Biochemist: Which surface of the target, an mRNA interferase, does this 94-residue minibinder cover?

The target sequence is: MLRGEIRLTDLDPARPSEASKRRPAVIVSNDRANASAARLGRGVVTIVPVTSNVDRVFAFQVLLSANETGLKVDSKAQGEQIRSVSVERLGAVIGRVPAREMAQLDDALRIHLQL

The starting binder is: GLSDYEMRREFAAIQYVLMPPRPYDDDYGGDGDDDDDSPASRLFDYIYAAYLNPSAAARAREFLRRHGSDIDSADLRMLERLYALLLRFLRRRQ

Modelled complex:
Amino acid sequence: MLRGEIRLTDLDPARPSEASKRRPAVIVSNDRANASAARLGRGVVTIVPVTSNVDRVFAFQVLLSANETGLKVDSKAQGEQIRSVSVERLGAVIGRVPAREMAQLDDALRIHLQL
Amino acid sequence: GLSDYEMRREFAAIQYVLMPPRPYDDDYGGDGDDDDDSPASRLFDYIYAAYLNPSAAARAREFLRRHGSDIDSADLRMLERLYALLLRFLRRRQ
């Protein structure tokens, strides 16, 4: 369980404006926190949900290439949908975000969180 | 000069106001994000396209000339400021 891993993640229940259902998500919490949650089998990690709807990719979102990430189709990471989830919500590894796109996601999160 | 990060921040500021997120369709259902086809949203899209491909800058200028009167005055001021920032950014890259 590493920062930048893409895992199938159960986001339900959700309200209408929240990313929901079972979908890919990028792990964005630090690896010390990730290792602790993985070792204990409980606790939280922080994720950014992914959608295949790429009609518009906002400046606080990052396009993820299918051929570089292991996703089925070109998708986007939605920085504005960042959230904490129980580690129990994390499923199968789909792939990993390359360093270039991960740096873009870091910048997208800085923009969205005003850091 | 203006960096790519600074330009992204300016685009994001307007996107929050002009195109707020809506309930999403995902891989398992419909997308709640209705495309806003307003003249303001279209002008924003042309400006953003010029950021990605500078040769497209003339399209944003032409759209503004033809349809600017169809845009709410507050949105128009915001978008004209964004366009001016983009032109400054593009001059530095040449």

Structural biologist: The binder's first helix lies against a helical patch around target I111 and a loop carrying target R56, F58, A59 and F60. A long, acidic binder loop reaches across neighbouring strands and loops. All structures and binding effects discussed here are computed, not measured.

Biochemist: What does R8→Y do in the binder's first helix?

Structural biologist: The modelled interface deteriorates sharply. R8 hydrogen-bonds to the backbone of target A59, whereas with tyrosine the binder cannot be placed reliably. A rigid ring may fit poorly where a flexible chain sits.

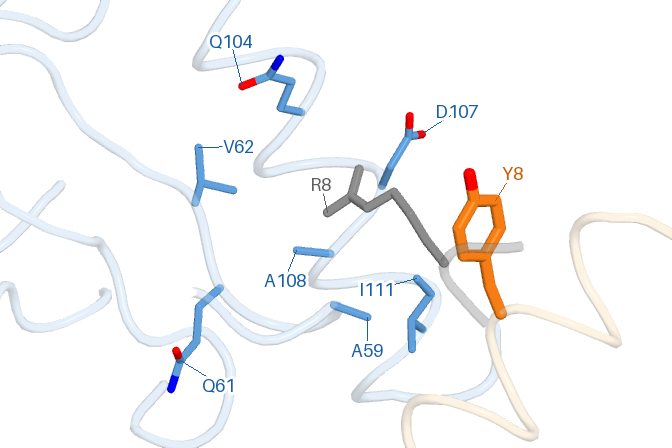
R8→Y is shown near target A59, D107 and I111, with the old side chain gray, the new one orange and target residues blue. Dashes in these pictures mark polar contacts in a single prediction; the description keeps to bonds found in a majority of the models.

Biochemist: And P21→A, in the long loop?

Structural biologist: That candidate's modelled interface deteriorates. Proline grazes target E80, while alanine has no lasting contact. Binder R8 gains a salt bridge to target D107, but binder D36 loses its backbone hydrogen bond to target R56. Proline's stiffness may help shape the loop.

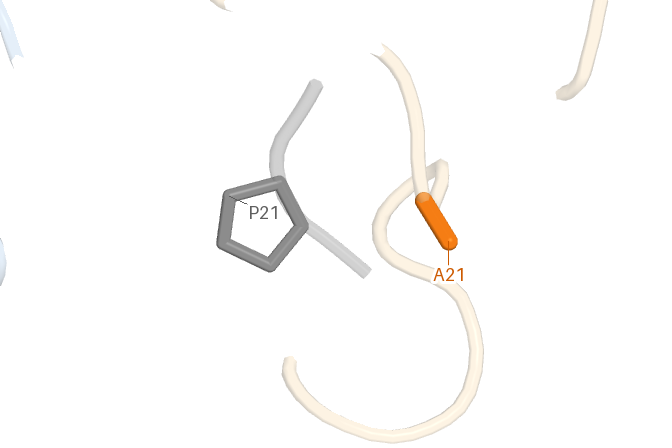
P21→A is shown with the old binder laid onto the new pose.

Biochemist: How about P23→V, two residues along?

Structural biologist: The modelled interface improves greatly, and this becomes the baseline, the design that subsequent substitutions build on. Proline rests against target P16; valine lies against target S17 and E18. Binder R22 gains a backbone hydrogen bond to target Q78, and binder Y24 trades target Q81 for T51. Removing the proline ring plausibly lets this stretch settle more closely onto the surface.

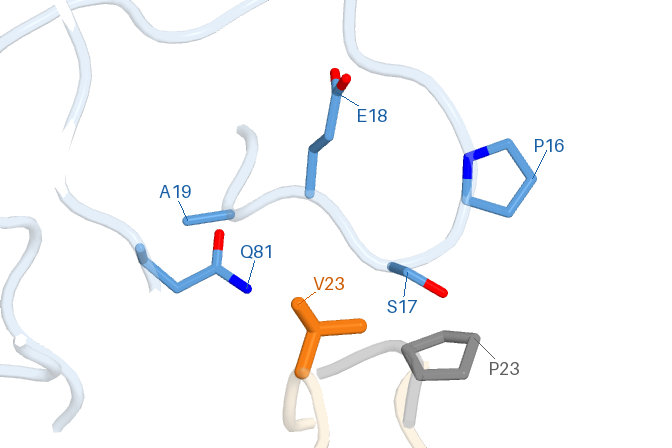
P23→V is shown beside target P16, S17 and E18.

Biochemist: What comes of D37→N, later in that loop?

Structural biologist: It improves the modelled interface and joins the baseline. Neither residue holds a contact with the target, so contacts don't explain the gain. Removing one negative charge might ease repulsion within the acidic loop.

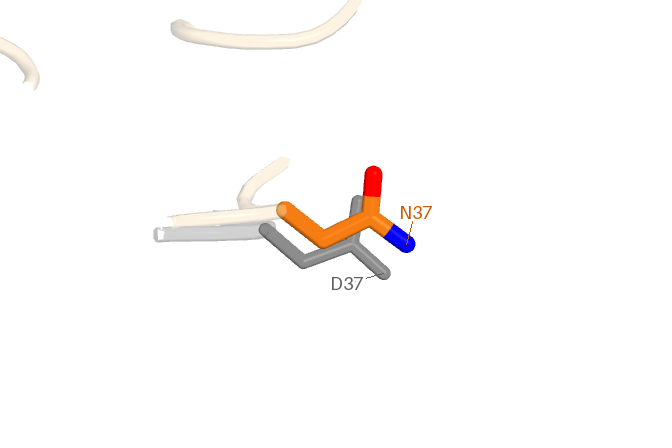
D37→N is shown with no target residue close enough to draw.

Biochemist: Suppose we combine Y5→F + R8→M + G32→E.

Structural biologist: The modelled interface deteriorates. In the binder's first helix, F5 keeps tyrosine's packing against target D107, R110 and I111 but loses the hydrogen bond to the target L115 backbone. Binder M8 rests against target A59, giving up arginine's hydrogen bond there and its contact with target I111. Binder loop position 32 makes no steady contact either way. This candidate alone cannot assign blame.

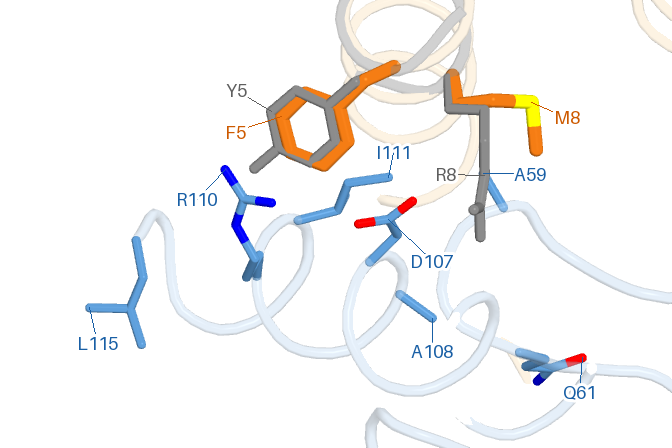
Y5→F + R8→M is shown with target A59, D107, R110, I111 and L115.

Biochemist: What about M19→E + P21→L + D36→K, all in the loop?

Structural biologist: Here the modelled interface deteriorates badly. Binder E19 forms a salt bridge with target R56, replacing methionine's packing against target R56 and F58. Binder P21 touches target F58, F60 and E80 in this baseline, and leucine keeps only F60 and E80. Binder K36 loses the backbone hydrogen bond to target R56. Uncovering F58 and adding positive charge near R56 could both hurt, but the effects aren't separated.

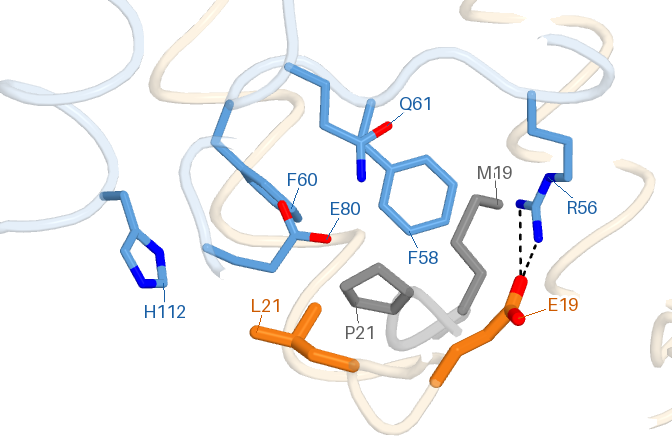
M19→E + P21→L is shown near target R56, F58, F60 and E80.

Biochemist: What happens with V23→P, now that N37 is present?

Structural biologist: A large deterioration of the modelled interface follows. Valine's packing against target S17 and E18 gives way to glancing contact with target P16 and S17. The binder shifts, and its R22 loses the hydrogen bond to target Q78. This supports the idea that proline here constrains the loop unfavorably.

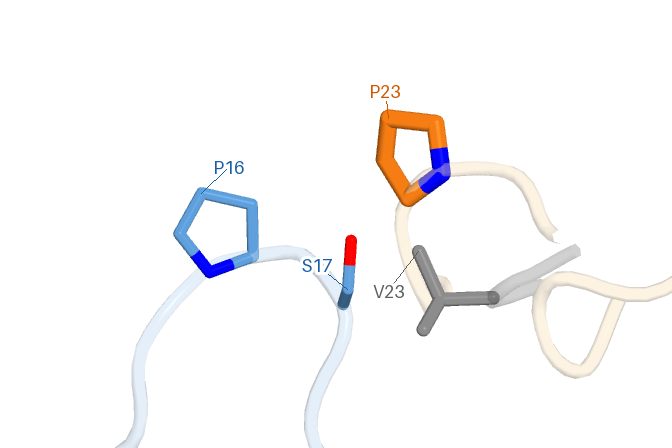
V23→P is shown near target P16 and S17, with the old binder laid onto the new pose.

Biochemist: And S41→L, in the second helix?

Structural biologist: The modelled interface deteriorates markedly. Both side chains only brush target R56, so the local contact explains little. Elsewhere, binder A12, P21 and Y24 lose their packing against target F60, F58 and T51, respectively. The extra bulk may disturb how the binder sits.

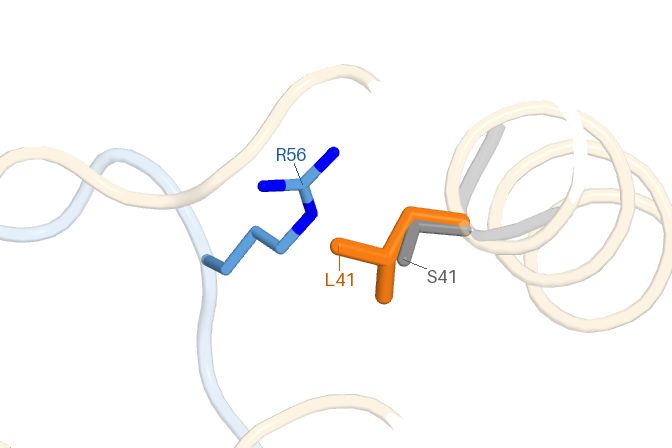
S41→L is shown beside target R56.

Biochemist: How does Y5→A + V23→D + D45→R fare?

Structural biologist: Its modelled interface deteriorates severely, with no dependable placement of the binder. The substitutions remove the ring against target D107, R110 and I111, put an acid where valine meets target E18, and reverse the charge that pairs with target R56. Lost packing and repulsion are both plausible causes.

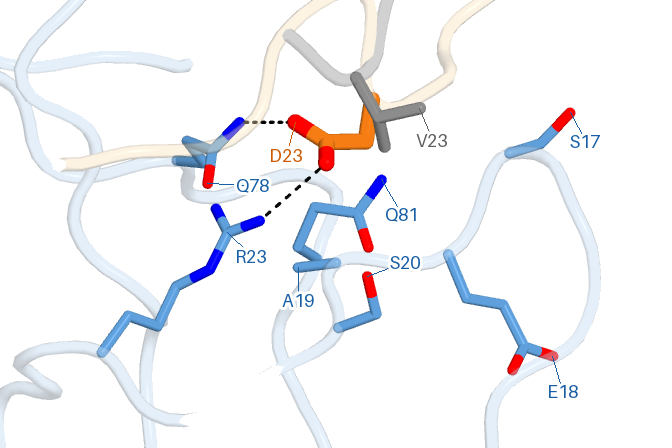
V23→D is shown among target S17, E18, R23 and Q78.

Biochemist: What does G32→E do alone?

Structural biologist: It makes the modelled interface deteriorate steeply, though neither residue steadily touches the target. Loop contacts rearrange: binder D25 gains a salt bridge to target K21, while binder D27 lets go of target S52 and binder P21 of target F58. The loop may need glycine's flexibility, or tolerate another negative charge poorly.

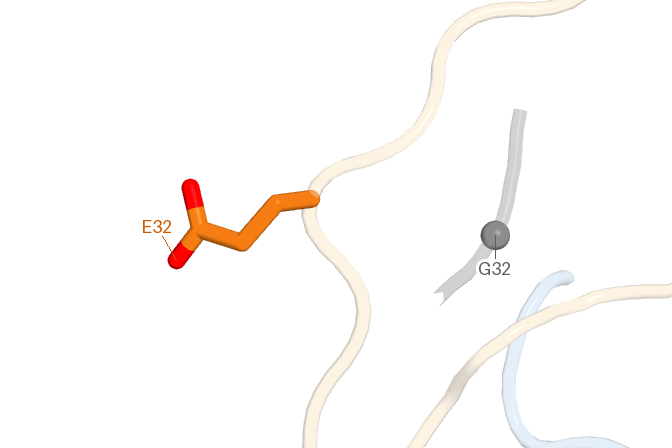
G32→E is shown with the old binder superimposed on the new pose.

Biochemist: Back in the first helix, what about Q15→L?

Structural biologist: The modelled interface deteriorates strongly. Glutamine lies against target F58 and hydrogen-bonds to the backbone of target A59. Leucine touches target F58 and F60 but cannot make that bond, and binder Y5 loses contact with target D107 and R110. Even beside aromatic rings, a polar anchor seems to matter more than added hydrophobicity.

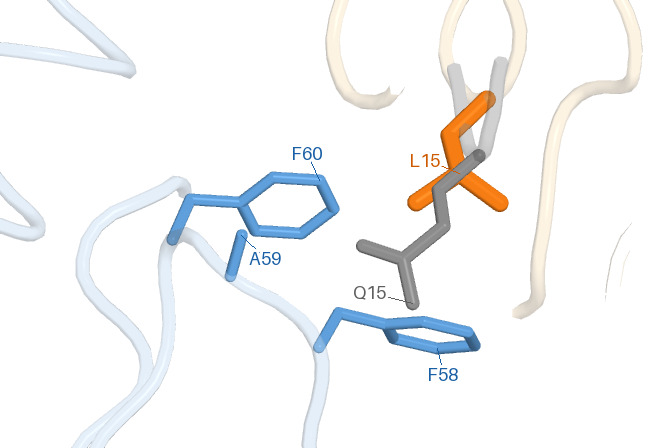
Q15→L is shown with target F58, A59 and F60.

Biochemist: And D45→V, in the second helix?

Structural biologist: This brings a large deterioration in the modelled interface. Aspartate forms a salt bridge with target R56, whereas valine merely rests against it. Binder M19 also loses contact with that arginine, suggesting that the charge pair helps hold it in position.

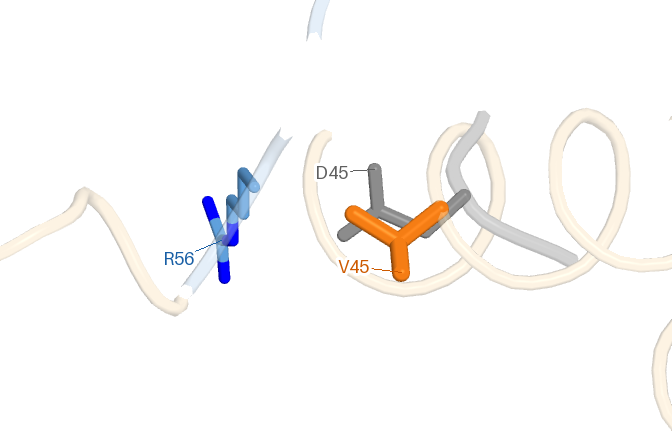
D45→V is shown next to target R56.

Biochemist: What is the outcome for Y5→F + R8→M + S55→A?

Structural biologist: The modelled interface improves, and all three substitutions enter the baseline. As before, binder F5 lies against target D107, R110 and I111, and binder M8 against target A59, without the old hydrogen bonds. Position 55, in the binder's third helix, has no stable contact as serine or alanine. The contacts don't explain the gain, and no single substitution can take credit. The earlier combination had G32→E in place of S55→A, and since G32→E is harmful alone, it is the likely liability there.

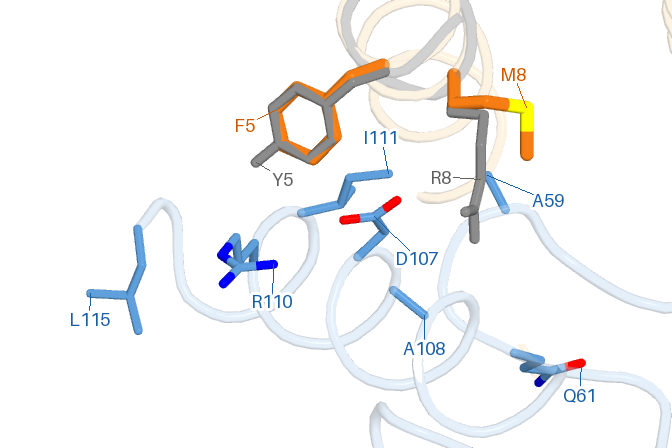
Y5→F + R8→M is shown against target A59, D107, R110 and I111.

Biochemist: What does lengthening a loop acid with D35→E do?

Structural biologist: The modelled interface deteriorates heavily. Aspartate sits against target F58; glutamate instead meets target D55 and R56, forming a salt bridge with the latter. Binder D27 also loses its hold on target S52. The new charge pair apparently cannot compensate for the rearranged loop.

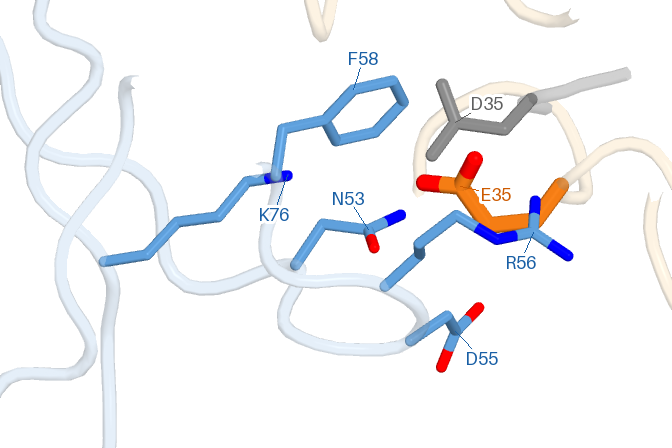
D35→E is shown near target D55, R56 and F58.

Biochemist: How about F5→E + R22→P + D35→G?

Structural biologist: With these, the modelled interface deteriorates and the binder shifts. Binder E5 loses the ring's packing against target D107, R110 and I111. Binder P22 touches target S17 instead of hydrogen-bonding to target Q78, and binder G35 exchanges contact with target F58 for a backbone hydrogen bond to target D55. Any of these could contribute.

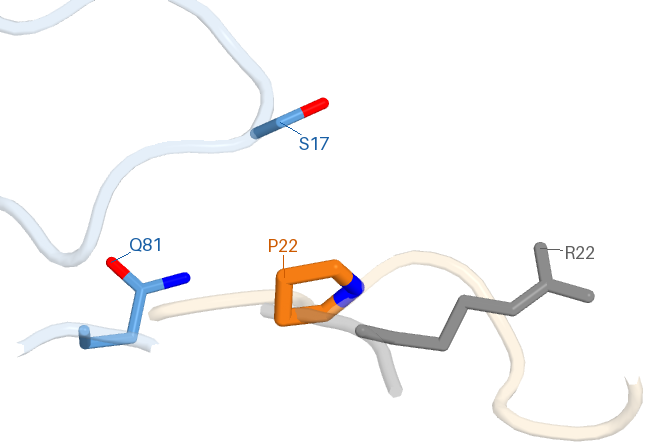
R22→P is shown with target S17 and Q81.

Biochemist: And Q15→K?

Structural biologist: The modelled interface deteriorates drastically, and no trustworthy bound arrangement emerges. As with leucine, the amide that bonds to the target A59 backbone is gone. Lysine can donate hydrogen bonds, but its charge and length probably suit this site beside target F58 poorly.

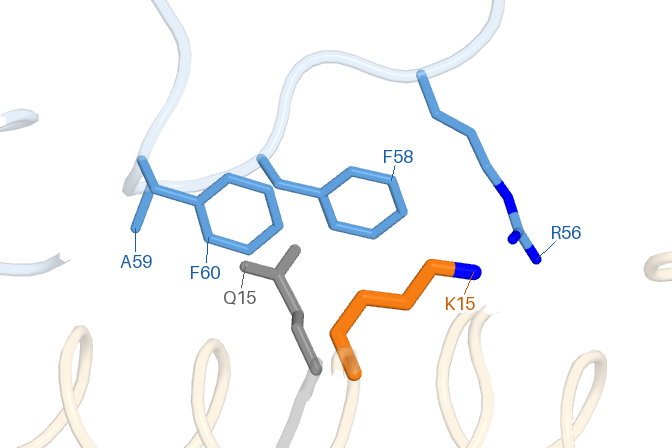
Q15→K is shown among target R56, F58, A59 and F60.

Biochemist: Which candidate is best overall?

Structural biologist: The one carrying Y5→F + R8→M + P23→V + D37→N + S55→A. Its modelled interface improves greatly over the start and is predicted with confidence.

Its sequence is: GLSDFEMMREFAAIQYVLMPPRVYDDDYGGDGDDDDNSPASRLFDYIYAAYLNPAAAARAREFLRRHGSDIDSADLRMLERLYALLLRFLRRRQ

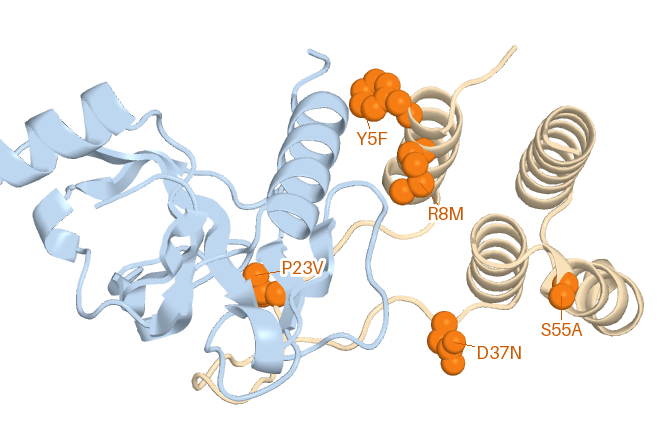
The whole final complex is shown with the target pale blue, the binder pale orange and side chains that differ from the start as orange spheres.

Biochemist: So what does this target want from a binder?

Structural biologist: The predictions favor covering target F58 and F60 while satisfying the polar groups nearby. Binder Y16, M19, P21 and D35 supply packing, glutamine at binder 15 bonds to the target A59 backbone, and aspartate at binder 45 pairs with target R56. At the target's helical patch, they favor an aromatic ring at binder 5, with a flexible chain such as methionine or arginine nearby at 8.

In the binder loop, they favor valine at 23, glycine at 32 and neutral asparagine at 37. In that setting, the binder's R22 backbone bonds to target Q78, its Y24 bonds to target K76, and its D26 pairs with target R23.

They disfavor tyrosine at binder 8, leucine or lysine at 15, alanine at 21, proline at 23, glutamate at 32 or 35, leucine at 41 and valine at 45. Even positions with little or no target contact deserve care, probably because they shape how the rest of the binder meets the surface.